# Nanobody substitutions against an ENTH domain

The target is an ENTH domain-containing protein from Pancrustacea.

Target sequence: MSTFIRRYAKYINEKAISYRTVAFDFCKVKRGKEDGTLRTMATDQLLKTLPVLQAQLDALLDFDCTANELTNGVINSAFMLLFRDLIRLFACYNDGIINLLEKYFEMNKKQITRVF

Starting nanobody, numbered sequentially rather than by an antibody scheme: QVQLVESGGGSVQAGGSLRLSCAASGSTSGIIIMGWFRQAPGKEREGVAALAVLIGYAYYANSVKGRFTVSLDNAKNTVYLQMNSLKPEDTALYYCAAIRFGSGGYPPPTIKYYWGQGTQVTVSA

Predicted structure:
């Protein structure tokens, strides 16, 4: 119980920090090549956003739950919400990484050195 | 700190094959992309191929698509570039590159770029 609560609190805190940093919820953005928020994001914003998204995803991937813990109705409900978030975050992350790969090919020397 | 060491360059006749390797060492956790750039004399550096480490997505320049394959050995932190059906136009200095998330304190983490010293590939007619 306390380990589950601690990990859930860690994820919620990362989500709050993320929202203050980028001013949107990664789980609620449009996705896809044509108009996805991360898929079409400009280089300067993308470079600031992806590390924040990675931190949120890392906090969620650090989470586990036993079958015995899932018999608790509150824990089961929280776990299902975390799983939904995981699916959405990973799709958002894929969009951002594909965008970064494409920009990486187009980056000139001046753009690359801005991150050092 | 991430260090990248390329190997496998050399001379080959047109139509031949070469396999480049790039070993990453140091603080390699957090590397999200590894890939290859090249620069021919008098030309701008251009991207060749890259791999998103976590998702396994590979991306290729149009000029090498179908001829070059990028791959990763996670256990060795090594990315490979298999170059087949080589053309004189592929002659260049080939650089390994990596993108890593930097450590962050109170400010969010940043993205860091790392480059190798390069390995020469020469394709004769």
């Amino acid at each position: 119980m306390s380990t589950f609560i601690r990990r859930y609190a860690k994820y919620i805190n990362e989500k709050a920090i993320s929202y203050r940093t980028v001013a949107f919820d990664f789980c609620k953005v449009k996705r896809g090549k044509e108009d996805g928020t991360l898929r079409t994001m400009a280089t300067d914003q993308l470079l600031k956003t992806l590390p924040v998204l990675q931190a949120q995803l890392d906090a969620l991937l650090d989470f586990d739950c036993t079958a015995n813990e899932l018999t608790n109705g509150v824990i089961n409900s929280a776990f299902m919400l975390l799983f939904r978030d995981l699916i959405r975050l990973f799709a958002c992350y894929n969009d951002g990484i594909i965008n970064l790969l494409e920009k990486y090919f187009e980056m000139n020397k001046k753009q690359i050195t801005r991150v050092f | 700190q991430v260090q990248l060491v390329e190997s496998g360059g050399g001379s080959v006749q047109a139509g031949g094959s070469l396999r480049l390797s790039c070993a990453a060492s140091g603080s390699t956790s957090g590397i999200i992309i590894m890939g290859w750039f090249r620069q021919a004399p008098g030309k701008e550096r251009e991207g060749v191929a890259a791999l998103a480490v976590l998702i396994g997505y590979a991306y290729y320049a149009n000029s090498v698509k179908g001829r070059f394959t990028v791959s990763l050995d996670n256990a060795k932190n090594t990315v490979y570039l298999q170059m087949n059906s080589l053309k004189p136009e592929d002659t260049a200095l080939y650089y390994c590159a990596a993108i890593r998330f930097g450590s962050g304190g109170y400010p969010p983490p940043t993205i860091k770029y790392y480059w190798g010293q390069g390995t020469q590939v020469t394709v004769s007619a």

All structures and binding outcomes here are computed predictions, not measurements.

## CDR3 and the surface around target Y93

The binder bearing P107R in CDR3 is predicted to engage the target more tightly than the starting design does. Neither proline nor arginine makes a steady contact here, although the binder's P109 gains one with target V52. Removing proline's rigid ring may let the loop settle differently, but the contacts give no clear explanation. R107 is carried forward.

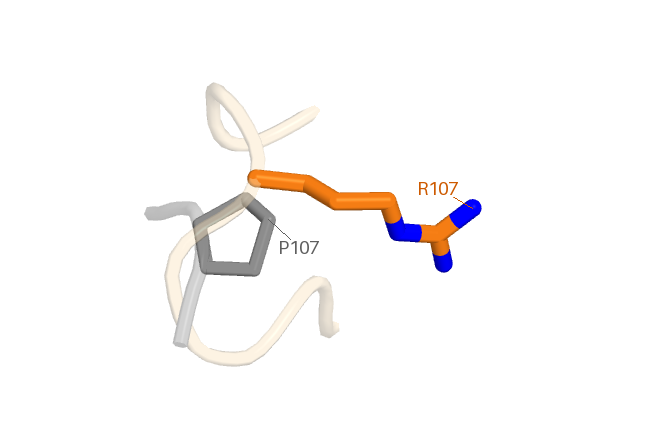
P107R, with no target residue near enough to draw; close-ups show old side chains in gray, new ones in orange and target residues in blue. Throughout, dashed lines are the polar contacts of just the one model drawn; a bond that most other predictions lack is treated as absent in the text.

If this binder is edited by I55V in CDR2, it is expected to bind less strongly. Isoleucine lies against target F90, Y93, N94 and I97, whereas valine, one carbon shorter, reaches only N94. The binder's P109 also loses target V52. The extra carbon seems to help cover this largely hydrophobic patch, and I55 stays.

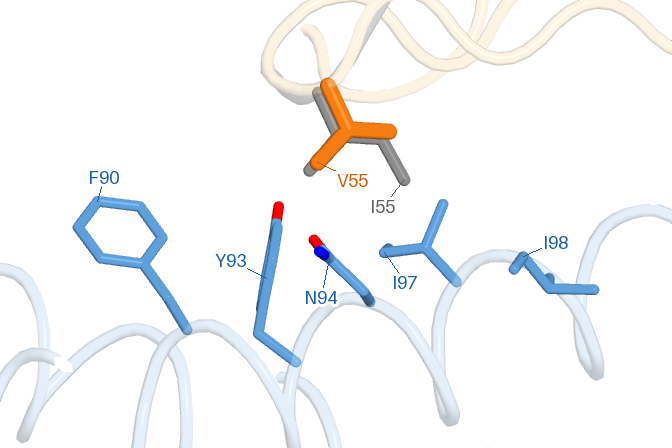
I55V beside target F90, Y93, N94, I97 and I98.

The CDR1 substitution I32L weakens predicted binding. Isoleucine only grazes target Q54, Y93, I97 and L100, and leucine grazes the same residues except L100. Elsewhere, binder I55 loses target F90 and binder P109 loses V52. Moving a side-chain branch may therefore disturb neighbouring loops, even from a position with little direct contact. The substitution is set aside.

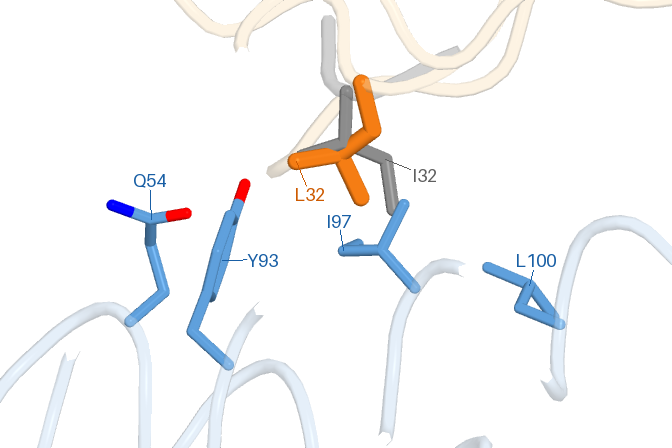
I32L near target Q54, Y93, I97 and L100.

## CDR3 against target Y104 and L47

Upon I99R in CDR3, the complex is predicted to form far less readily, so I99 stays. Isoleucine rests against the ring of target Y104, but with arginine the binder has no reliable placement from which to read contacts. A long, charged side chain is probably costly in this nonpolar spot, where it would have to give up its surrounding water.

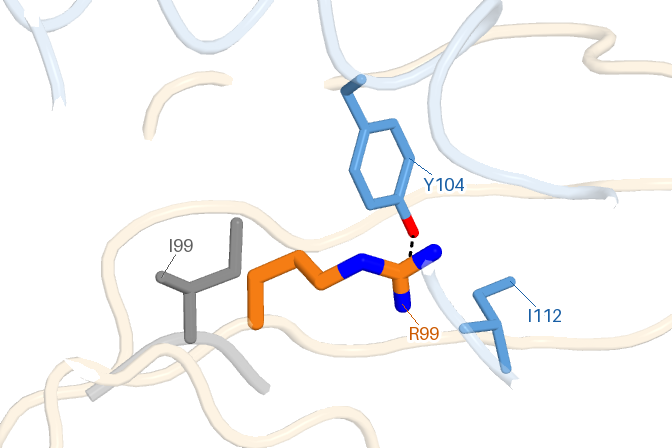
I99R with target Y104 and I112.

The binder bearing I111F in CDR3 is modelled to hold the target less tightly than the best design so far does. Isoleucine touches target L47, while phenylalanine touches L50 instead, and binder L54 loses target F90. In this version of the loop, the larger ring appears to shift the contact without extending it. The substitution is not adopted.

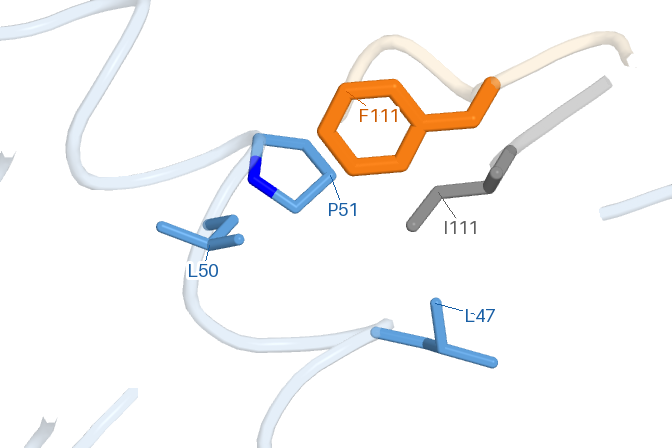
I111F beside target L47, L50 and P51.

## CDR2 along target F90 to F105

If CDR2 is edited by A50Y, I55Y and Y59V together, the binder is expected to bind far less strongly. Beforehand, binder A50 meets target Y104, I55 covers the patch from F90 to I97, and Y59 lies across L101, E102 and F105. Afterwards, no dependable arrangement of the complex emerges. The new tyrosines may crowd the interface while valine leaves a gap, but no single substitution can be blamed. None is kept.

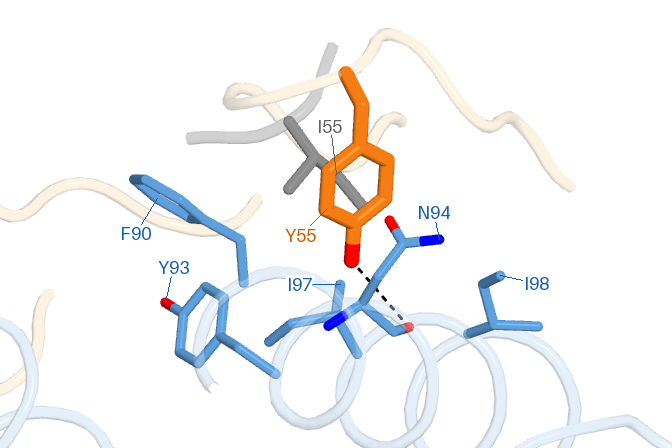
I55Y with target F90, Y93, N94, I97 and I98.

L54F, also in CDR2, weakens predicted binding and is dropped. Leucine and phenylalanine both contact target F90 and Y93, so the ring finds no new partner. Binder W115 gains target F116, but binder P109 loses V52 and binder Y113 loses Y104. The extra bulk may nudge the whole nanobody, at a cost to CDR3.

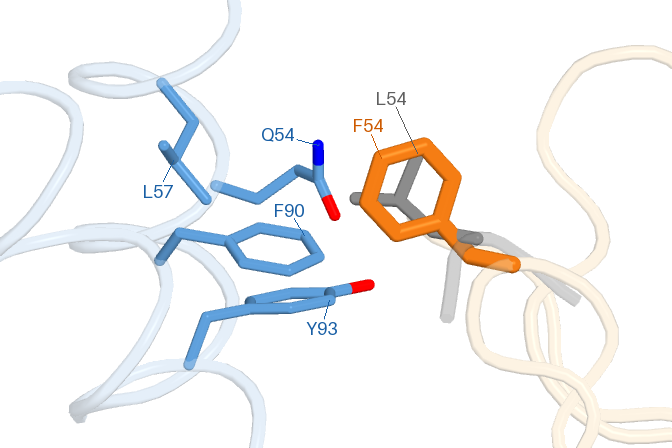
L54F near target Q54, L57, F90 and Y93.

## CDR3 between target P51 and F116

Upon Y113N in CDR3, the complex is predicted to form more readily. Tyrosine sits against target Y104, M107 and I112. The smaller asparagine touches Y104 and F116 and forms a hydrogen bond with Y104. Binder I111 now reaches target F116 too, although binder P109 loses V52. Shedding the ring plausibly lets the loop fit better against this end of the target. N113 joins R107 in the best design so far.

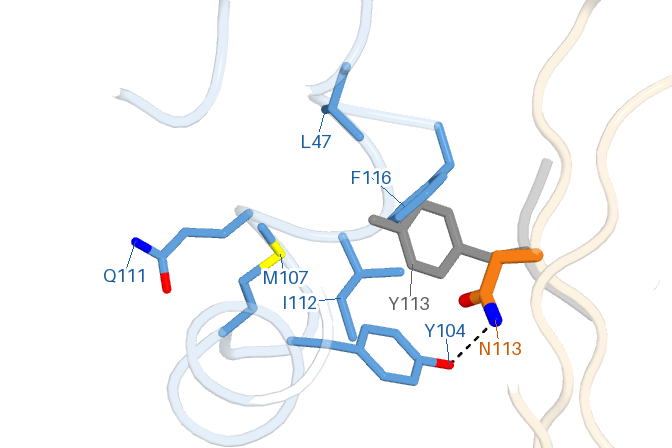
Y113N among target L47, Y104, M107, I112 and F116.

The binder bearing I99L is predicted to engage the target about as tightly as the best design so far does. Leucine keeps isoleucine's contacts with target Y104 and F116 and adds L100, while binder N113 gains target I112. However, the framework's R45 comes close to target K109, and the two positive charges may offset those gains. Either aliphatic side chain seems acceptable, and I99 remains.

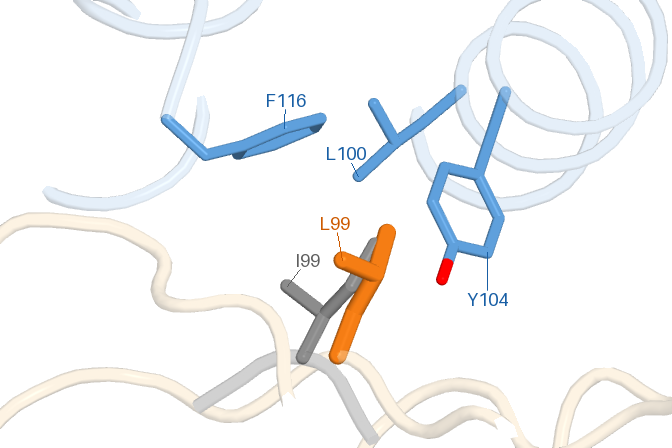
I99L beside target L100, Y104 and F116.

If the binder is edited by I32L in CDR1 together with P108S, P109Y and I111F in CDR3, it is expected to bind more strongly. Binder P109 touches only target P51, whereas tyrosine spreads over P51, Q54 and A55 and hydrogen-bonds to D58. Its ring can cover the helix surface while its hydroxyl meets the acid. Binder F111 keeps isoleucine's contacts with target L47 and F116 and adds L50, P51 and L100. Binder L32 settles against target I97, and position 108 makes no steady contact as either proline or serine.

CDR2 contacts change as well. Binder Y57 gains a hydrogen bond to target E102, I55 reaches target I98 and A61 reaches F105, while binder L54 loses F90 and Y93. All four substitutions are carried forward, with none individually credited. I32L and I111F each lower predicted binding when made alone in an earlier binder, so their value may depend on their surroundings.

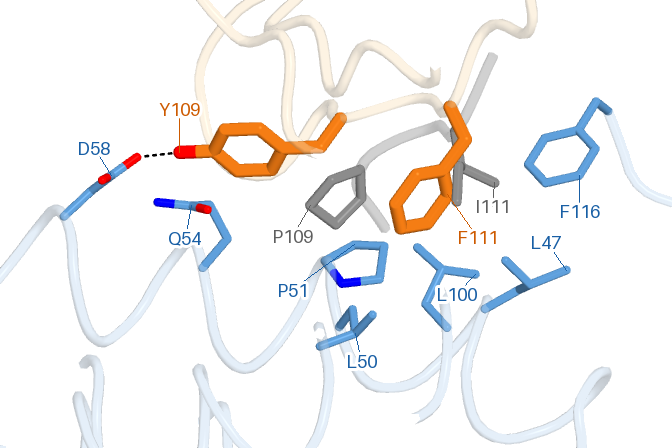
I111F and P109Y with target L47, L50, P51, Q54, D58, L100 and F116.

## CDR2 around target E102

The CDR2 substitution Y57L greatly weakens predicted binding. Leucine preserves tyrosine's contact with target I98 but cannot hydrogen-bond to E102. Binder A50 and A61 both lose target F105, and binder R107 loses a hydrogen bond to the backbone of target E14, though binder Y106 gains A55. Tyrosine's ring and hydroxyl may together hold the nanobody in position. Y57 stays.

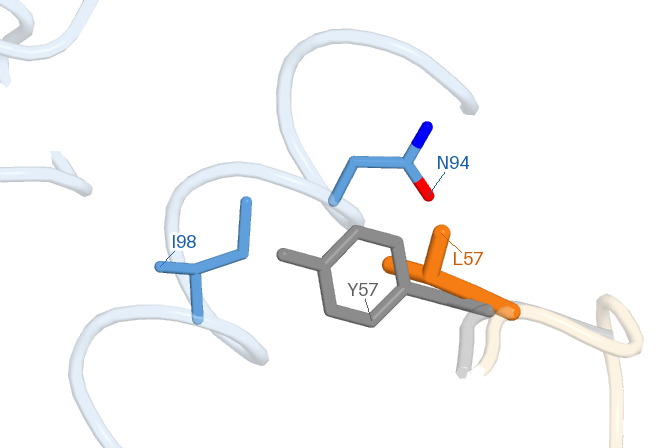
Y57L near target N94 and I98, with the old binder laid onto the new pose.

Upon Y59R in CDR2, the complex is predicted to form more readily. Arginine retains tyrosine's contacts with target L101, E102 and F105 and adds salt bridges to E102 and E106. This site likely suits both parts of arginine: its long stem can lie on the hydrophobic residues while its charged tip pairs with the glutamates. Binder Y57 also fits closer against target E102, although binder R45 again approaches the like charge of K109. R59 is carried forward.

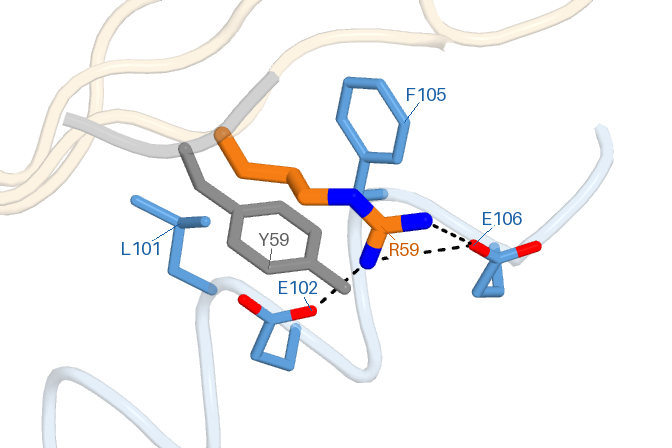
Y59R with target L101, E102, F105 and E106.

The binder bearing Y57W in CDR2, with I99V, Y106H and Y109F in CDR3, is predicted to grip the target far less tightly than the best design so far does. Binder W57 still touches target I98, L101 and E102 but lacks the hydrogen bond to E102. Binder V99 keeps target Y104 and F116. Binder H106 makes no steady contact, where tyrosine touches and hydrogen-bonds to target E14. Binder F109 retains only target P51, losing Q54, A55 and the hydrogen bond to D58.

The common thread is the loss of tyrosine hydroxyls that pair with acidic target residues. This is a plausible cause, though the substitutions cannot be weighed separately. All are discarded.

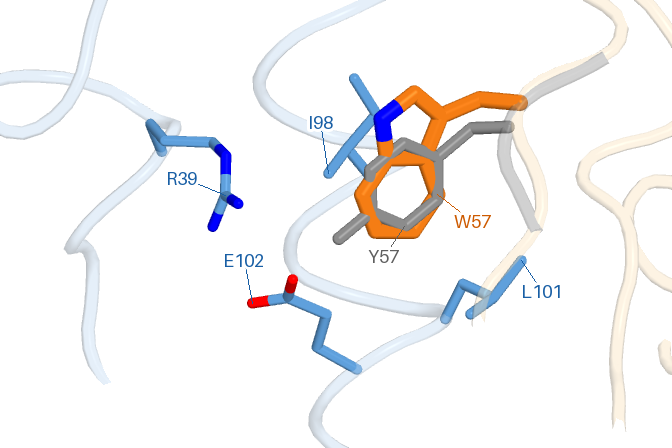
Y57W beside target R39, I98, L101 and E102.

If the binder is edited by Y57M in CDR2 with A97V and F101E in CDR3, it is expected to bind far less strongly. No trustworthy pose results, so only the old contacts can guide an explanation. Methionine lacks the hydroxyl that binder Y57 offers target E102. Valine adds bulk where binder A97 just brushes target Y104, and glutamate puts a charge where binder F101 covers target L50, P51 and Q54. Any of these could contribute, and none is kept.

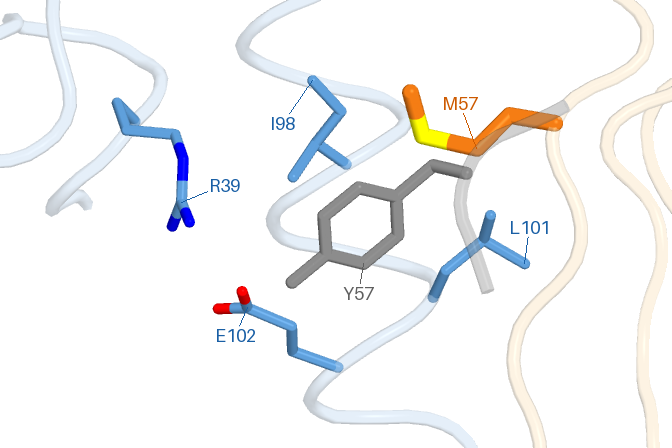
Y57M near target R39, I98, L101 and E102.

## The loops facing target I97 and Y104

L32Y in CDR1 weakens predicted binding and is set aside. Leucine contacts target I97. Tyrosine keeps that contact, adds Y93 and hydrogen-bonds to Q54 and Y93, while binder R45 no longer sits close to target K109. These changes look favorable and do not explain the result. The ring may be awkward to accommodate, or its hydrogen bonds may not repay the loss of water.

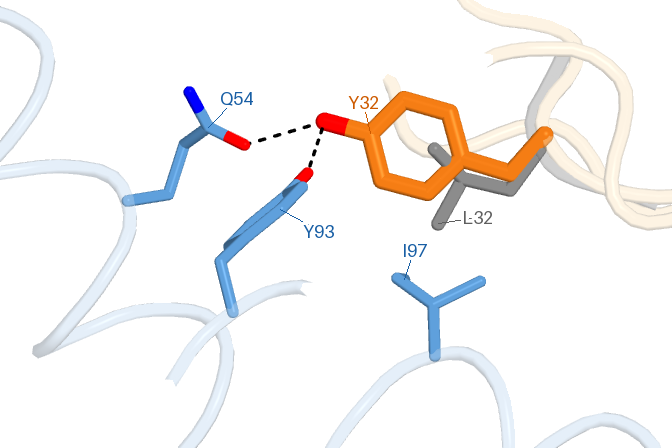
L32Y with target Q54, Y93 and I97.

Upon N113Q in CDR3, the complex is predicted to form about as readily, and N113 remains. The longer glutamine still touches target I112 and F116, but loses asparagine's contact and hydrogen bond with Y104. That bond therefore seems dispensable, which suggests that the earlier gain from Y113N owes more to replacing the bulky ring.

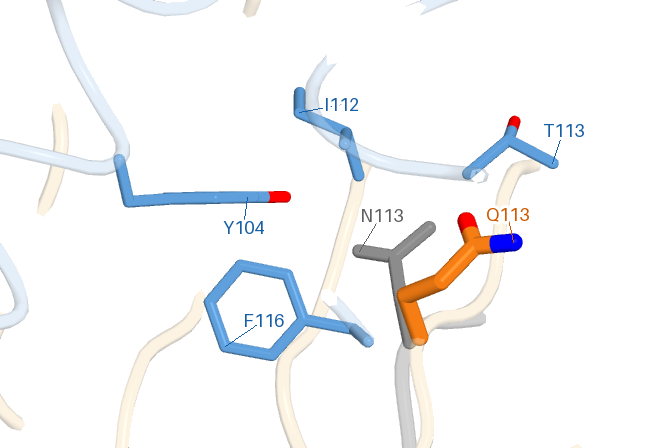
N113Q near target Y104, I112, T113 and F116.

The binder bearing L32I in CDR1, L51G in CDR2 and I99L in CDR3 is predicted to engage the target more tightly than the best design so far does. Binder position 32 returns to isoleucine, trading a firm contact with target I97 for light ones with Y93, I97 and L100. Binder position 51 only skims target L101 as either leucine or glycine, so any effect there may come through loop shape. Binder L99 again adds target L100 to Y104 and F116.

Elsewhere, binder I55 gains target I97, and the framework's E44 and W115 gain target N108 and K109 respectively, while binder N113 loses F116. I99L alone makes little difference in an earlier binder, and the gain here cannot be assigned to one substitution. All three are kept.

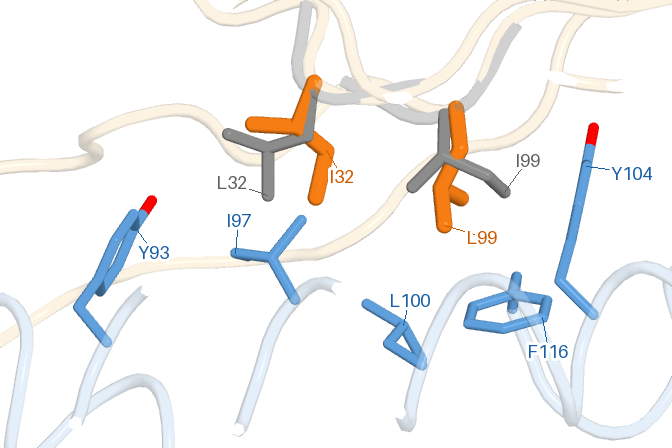
I99L and L32I with target Y93, I97, L100, Y104 and F116.

## The complete interface

This last design is the best overall, with a confidently modelled interface and predicted binding far stronger than that of the starting nanobody. It carries L51G, Y59R, I99L, P107R, P108S, P109Y, I111F and Y113N.

Final sequence: QVQLVESGGGSVQAGGSLRLSCAASGSTSGIIIMGWFRQAPGKEREGVAAGAVLIGYARYANSVKGRFTVSLDNAKNTVYLQMNSLKPEDTALYYCAALRFGSGGYRSYTFKNYWGQGTQVTVSA

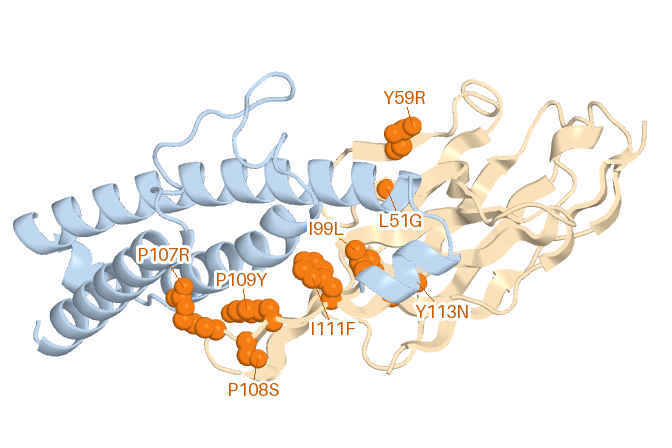
The whole final complex, with the target in pale blue, the binder in pale orange and side chains that differ from the start as orange spheres.

## What this target wants from a binder

The predictions favor a hydrophobic center covering target L47, L50, P51, L100, L101, Y104 and F116. The binder supplies it through I33, F37, a leucine or isoleucine at 99, and F101, with F111 fitting in the remodelled CDR3. Beside this center, binder position 55 does better with isoleucine than valine near target N94 and I97. Binder position 113 suits an amide, either asparagine or glutamine.

Around the center, the predictions favor hydrogen-bond donors and positive charges facing the target's acids. Binder Y57 pairs with target E102, Y106 with E14, and Y109 with D58. Binder R59 forms salt bridges with target E102 and E106, and in the final model binder R107 forms one with E14.

They disfavor arginine at binder position 99, larger aromatic side chains at 32 and 54, and the loss of Y57. Designs that remove several acid-facing tyrosines, or include a charge in place of binder F101, also fare poorly, though other substitutions accompany those changes. Throughout, the predictions favor side chains that fit both the target and the neighbouring loops over those that merely add contacts.